Designing a minibinder against a DinB-like protein from Salinicoccus

A tyrosine carried on a loop is the most distinctive residue of the site considered here, on a DinB-like domain-containing protein from Salinicoccus. The site also includes helical histidines and lysines, and another loop bearing arginine, phenylalanine and methionine. The binder is a 92-residue minibinder.

Target sequence: MAKETLLFQVKTSREWILETFDKVSVEDMTKIPEGFKNNIHWQLGHVAGMMELPTAALTDSKPDDGKRFQKYFGYGTSPDDFDDETPSIDEIKALLEGQVPRLEDITEESLDEDLPREFMGMTKRYEQLSFMIIHEALHAGKIQEMSKLIK

Starting binder sequence: MSTFEEAEREFARRMIRSYVRFLEEDEDVDVEYWQLAGAIQYLLDGGEGREEAEEALRLAEARLASVDPGDEEEREALEELIEAIRKALARN

Every structure and outcome described here is computed from a model of the interface, and none is measured. Target residues are labelled as such, and all others belong to the binder. Each variant is built on and compared with the current lead, initially the starting design.

The first variant, Q35R/Q41L, alters helix 2, where Q35 hydrogen-bonds to target Q70 and Q41 grazes target G76. Predicted binding is essentially unchanged, and the mutations are not kept. R35 lies against target Q70 without the hydrogen bond and L41 rests on target G76, so added packing may offset the lost polar contact.

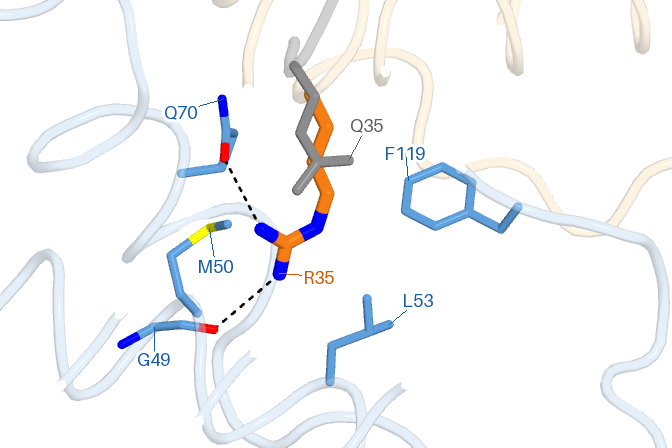
Q35R near target M50, L53 and Q70, with the old side chain gray, the new one orange and target residues blue. These views use one predicted model apiece and draw its polar contacts as dashes; the text goes by what most predictions agree on, which may be fewer bonds.

R14Q/Q35D changes the same glutamine along with R14, which lies against target M120 from helix 1. This variant is predicted to bind more weakly and is dropped. Its pose is too uncertain to read contacts from, so the cause remains open.

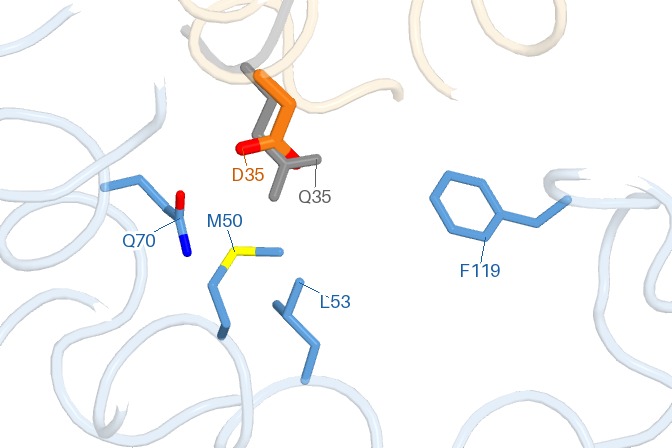
Q35D with target M50, L53, Q70 and F119.

In F22I/E27H, the replaced phenylalanine of helix 1 contacts target R117 and F119, and the loop glutamate forms a salt bridge with target R117. Binding is predicted to stay about level, leaving the current lead in place. I22 retains only the arginine contact and H27 has no lasting partner, suggesting that the salt bridge is dispensable.

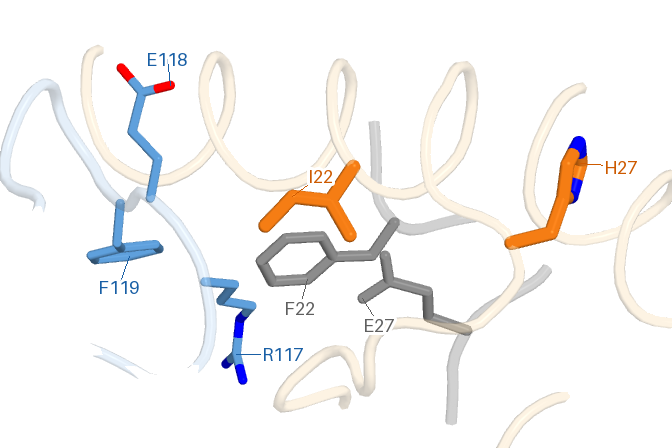
F22I/E27H beside target R117, E118 and F119.

V20I/V29A involves a helix 1 valine with no stable target contact and a loop valine that just reaches target R117. The pair is predicted to bind more tightly and becomes the current lead. I20 stays off the target, while A29 settles against target R117 and E8 gains packing on target L138, although Q35 leaves target Q70. The smaller alanine may let the loop approach more closely, but neither mutation is tested alone.

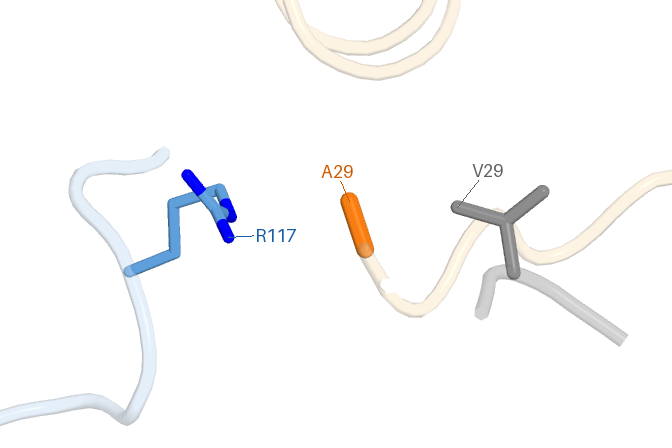
V29A beside target R117, with the old binder superposed on the new pose.

Next, R14K/Y19D changes the helix 1 residues resting on target M120 and F119, respectively. Weaker binding is predicted, and the variant is set aside. K14 preserves its contact and D19 forms a salt bridge with target R117, but M15 and S18 leave target F119, and S18 loses its hydrogen bond to the target M120 backbone. The new charge pair probably cannot repay this loosened hold on the loop.

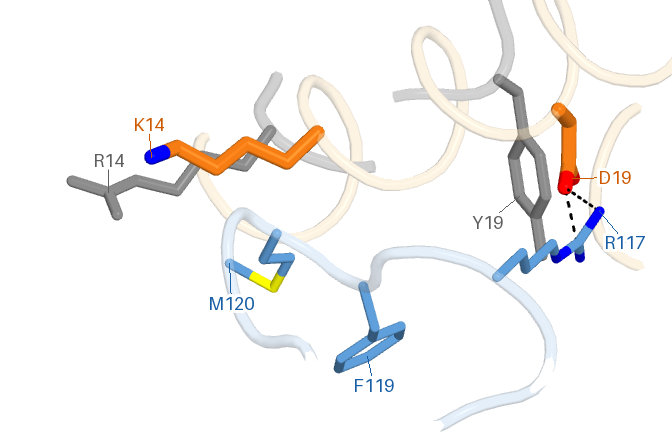
R14K/Y19D with target R117, F119 and M120.

E8L/M15L also lies in helix 1. E8 touches target L138, hydrogen-bonds to target H139 and pairs with target K142, while M15 contacts target F119 and M120. The variant is predicted to bind much more weakly and is discarded. No reliable pose emerges. Leucine cannot make the glutamate's polar bonds, a plausible cause, though the loss of the flexible methionine may contribute.

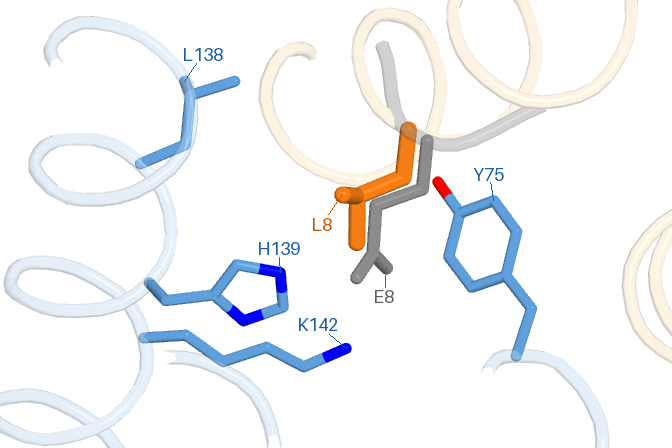
E8L among target Y75, L138, H139 and K142.

R14M/Y19L returns to the neighbors of target M120 and F119. Predicted binding hardly moves, and the current lead stands. M14 still lies against target M120, so that contact apparently needs no charge. L19, M15 and F22 all lose target F119, perhaps balanced by new contacts from V31 to target G66 and K67.

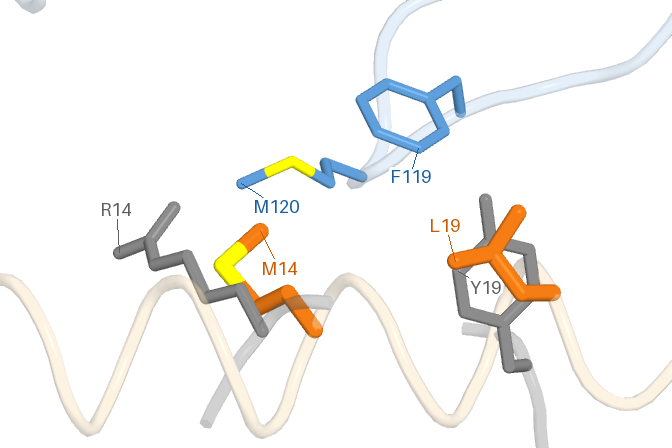
R14M/Y19L beside target F119 and M120.

E32N/W34M replaces a loop glutamate without a steady partner and a helix 2 tryptophan lying on target Q70. It is predicted to bind much more tightly and takes over as the current lead. N32 stays free, whereas M34 contacts both target Q70 and K71. E8 gives up its salt bridge to target K142 and now packs against and hydrogen-bonds to target Y75. A slimmer, flexible side chain at 34 may let the binder seat better, although removing the charge at 32 could also help.

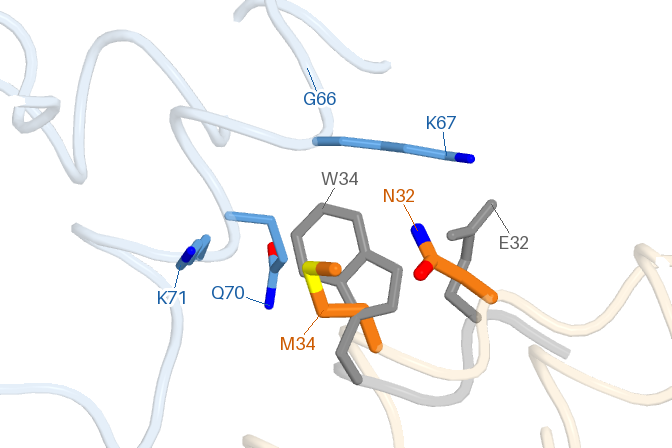
W34M/E32N with target G66, K67, Q70 and K71.

R21F/Q41L removes side chains that hydrogen-bond to the target backbone, R21 at target E118 and Q41 at target G76. No appreciable change in binding is predicted, and neither mutation is retained. F21 finds no steady partner and L41 simply packs against the glycine, so these hydrogen bonds seem to contribute little.

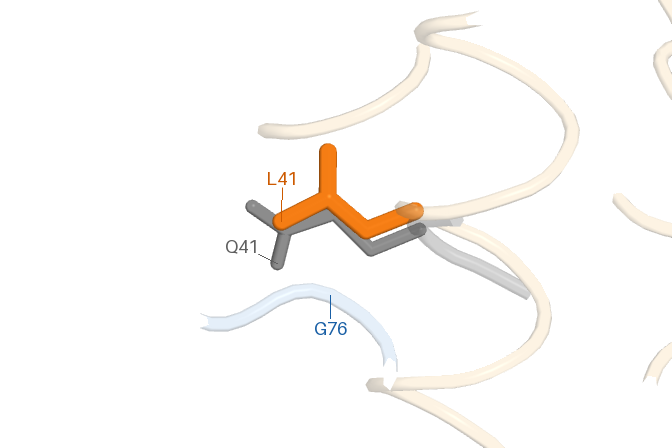
Q41L next to target G76.

In F11L/Y42S, the original F11 of helix 1 contacts target F131 and H135, and Y42 of helix 2 rests on target Y75. This variant is predicted to bind far more weakly and is abandoned. L11 still finds hydrophobic partners in target M120 and F131, but S42 makes no stable contact, and E8 loses target Y75 and its hydrogen bond to target H139 while regaining target K142. Disruption around the target tyrosine is the likeliest explanation.

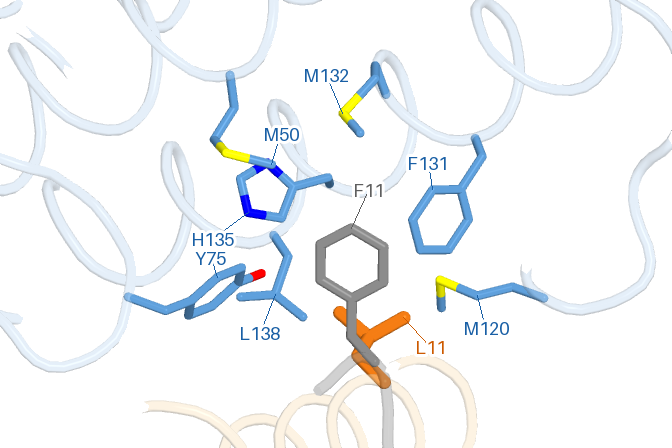
F11L among target Y75, M120, F131, H135 and L138.

E8A/M34S shortens the glutamate bonded to target Y75 and H139 and the methionine lying on target Q70 and K71. Much weaker binding is predicted, so the current lead remains. A8 has no lasting contact, S34 only brushes target Q70, and Y42 leaves target Y75. Both replacements appear too short to reach their partners properly.

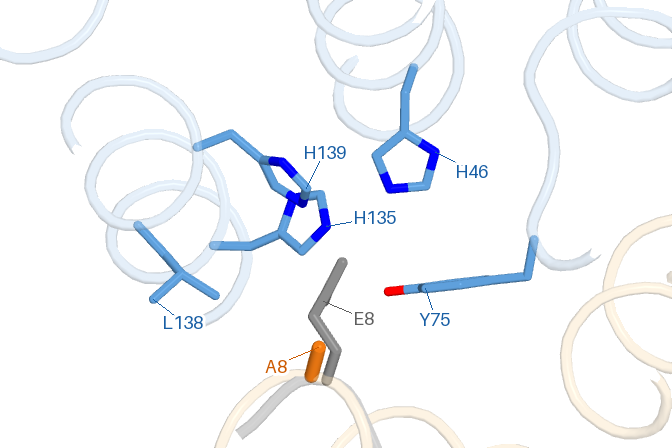
E8A with target H46, Y75, H135, L138 and H139.

F4W/A29D alters F4, which meets target L138 and K142 from the start of helix 1, and the alanine beside target R117. It is predicted to bind about as tightly as the current lead and is not adopted. W4 adds packing on target G141 and a hydrogen bond to target E145, while D29 forms no steady contact with the arginine. The effects may cancel, or both may be small.

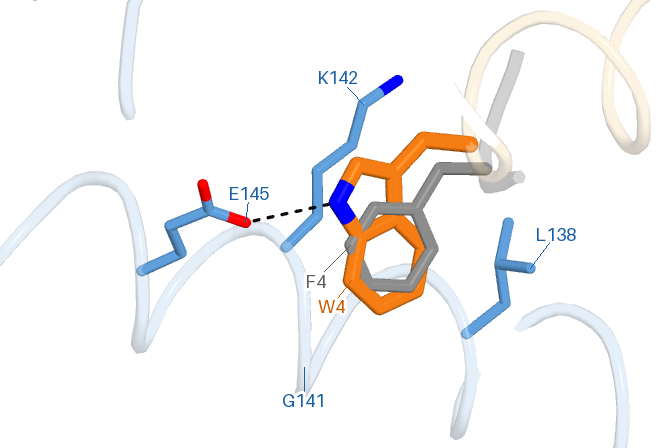
F4W with target L138, G141, K142 and E145.

F11I/Q41K changes the ring that contacts target F131 and H135 and the glutamine bonded to the target G76 backbone. Tighter binding is predicted, making this the current lead. I11 fits against target Y75, M120 and F131, and K41 keeps the backbone hydrogen bond. The branched side chain may suit this hydrophobic cluster, but the lysine could equally supply the gain.

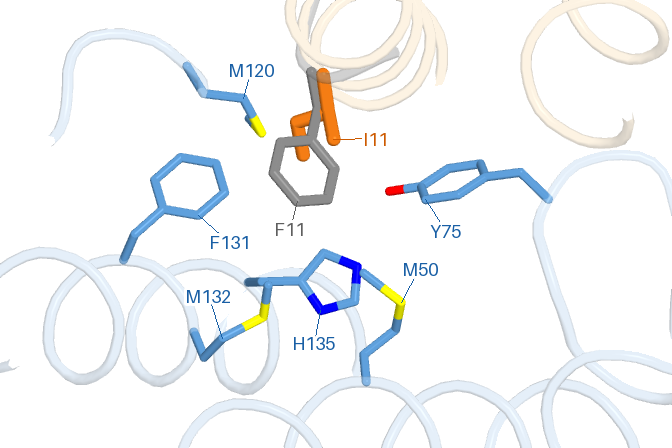
F11I among target Y75, M120, F131 and H135.

M34W/K41L replaces the methionine on target Q70 and K71 and the lysine bonded to target G76. The pair is predicted to bind more weakly and is rejected. W34 contacts target K67 and K71 but not Q70, and L41 packs against target G76 without a hydrogen bond. Earlier variants tolerate L41, which points to the bulky tryptophan, though losing the lysine may also matter.

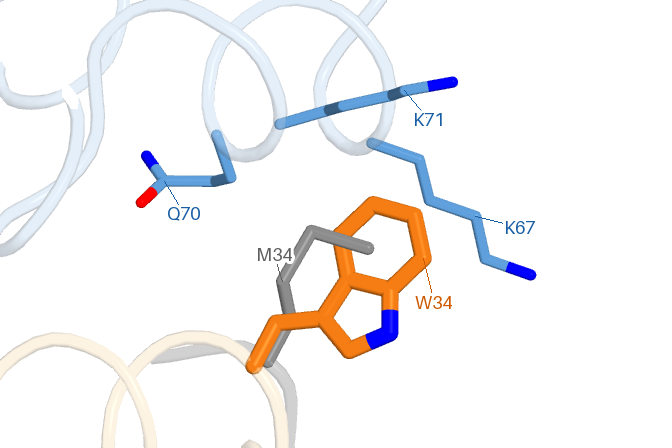
M34W beside target K67, Q70 and K71.

I11F/I40S changes the isoleucine touching target Y75, M120 and F131, and one in helix 2 with no stable target contact. Predicted binding stays much the same, and the current lead is retained. F11 contacts target F131, H135 and L138, while S40 stays off the target. Position 11 thus seems to accept either hydrophobe, which cautions against crediting the earlier gain to isoleucine alone.

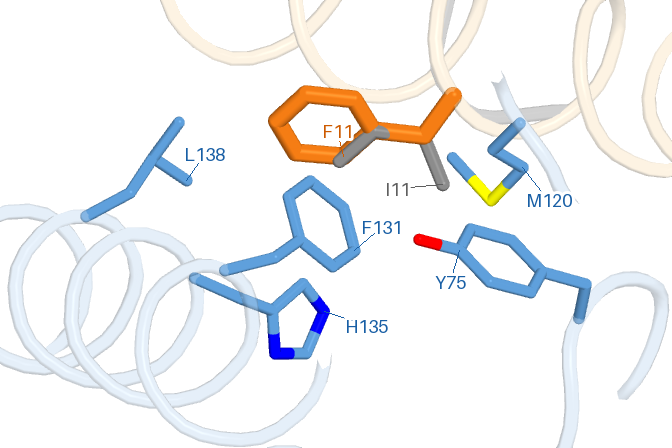
I11F with target Y75, M120, F131, H135 and L138.

In E5P/A29S, the original helix 1 glutamate skims target K37 and the alanine rests on target R117. The variant is predicted to bind far more weakly and is not kept. Neither new residue holds a target contact, and E8 loses its hydrogen bond to target H139. Since the variant with D29 is tolerated, proline is the stronger suspect, perhaps distorting the helix just ahead of E8.

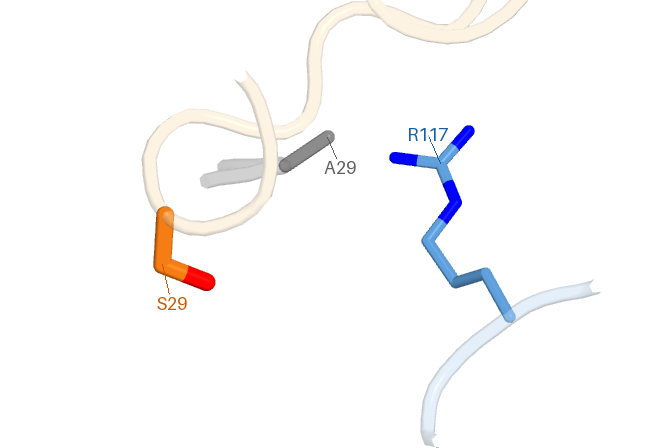
A29S beside target R117.

E8P/I11T replaces the glutamate bonded to target Y75 and H139 and the isoleucine in the adjacent hydrophobic cluster. Much weaker binding is predicted, and the variant is dropped. P8 only grazes target L138, and T11 keeps target M120 and F131, but both it and Y42 lose target Y75. Proline removes the glutamate's hydrogen bonds and probably strains the helix as well.

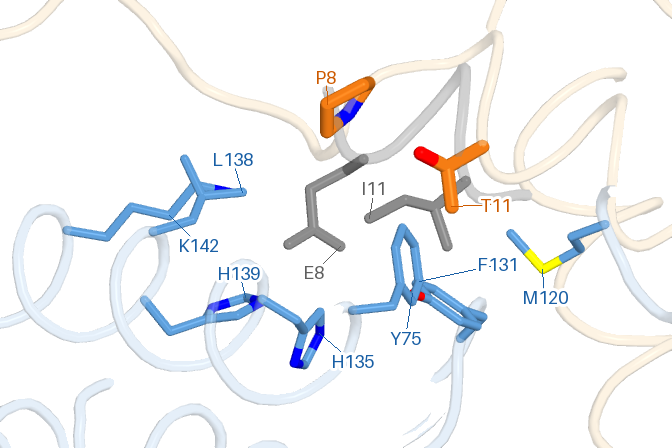
I11T/E8P with target Y75, M120, F131, L138 and H139.

E5K/E8K reverses the charges of the glutamate near target K37 and the one bonded to target Y75 and H139. It is predicted to bind far more weakly, so the current lead is unchanged. K5 has no steady partner, K8 sits close to the like-charged target K142, and Y42 and K41 lose target Y75 and G76, respectively. Repulsion probably compounds the loss of hydrogen bonds.

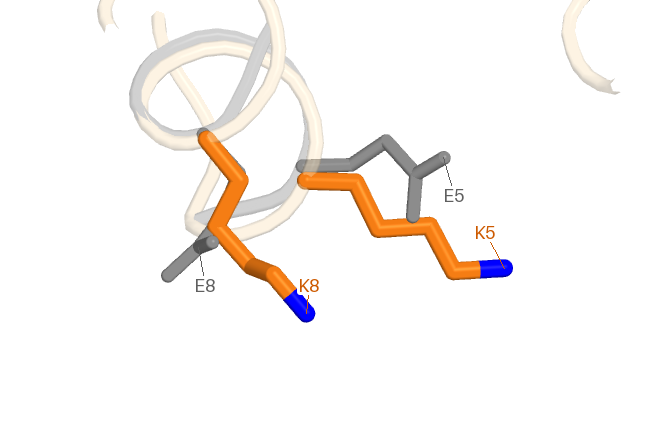
E8K/E5K, with the old binder superposed on the new pose and no target residue close enough to be drawn.

The best design overall carries F11I/V20I/V29A/E32N/W34M/Q41K. It has a confidently modelled interface and is predicted to bind much more tightly than the starting design.

Final binder sequence: MSTFEEAEREIARRMIRSYIRFLEEDEDADVNYMQLAGAIKYLLDGGEGREEAEEALRLAEARLASVDPGDEEEREALEELIEAIRKALARN

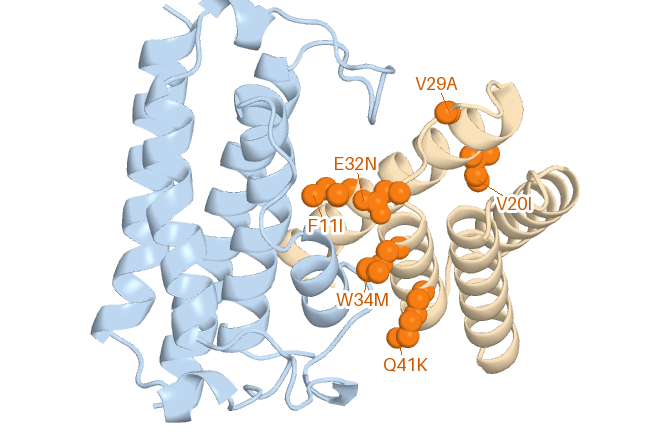
The final complex, with the target pale blue, the binder pale orange and side chains that differ from the start as orange spheres.

The predictions favor a binder that surrounds target Y75, with glutamate at 8 hydrogen-bonding to it and to target H139, tyrosine at 42 resting against it, and isoleucine or phenylalanine at 11 reaching target F131. They also favor methionine at 34 against target Q70 and K71, an aromatic at 4 on target L138, and largely nonpolar cover for target F119 and M120 from positions 14, 15, 18, 19 and 22. Alanine at 29 and lysine at 41 accompany gains, on less certain evidence, and extra salt bridges to target R117 appear unnecessary.

Because mutations come in pairs, individual roles remain inferences. On that basis, the predictions argue against replacing E8, placing proline early in helix 1, shrinking 34 or 42 to serine, restoring tryptophan at 34, or putting aspartate at 19 beside target F119.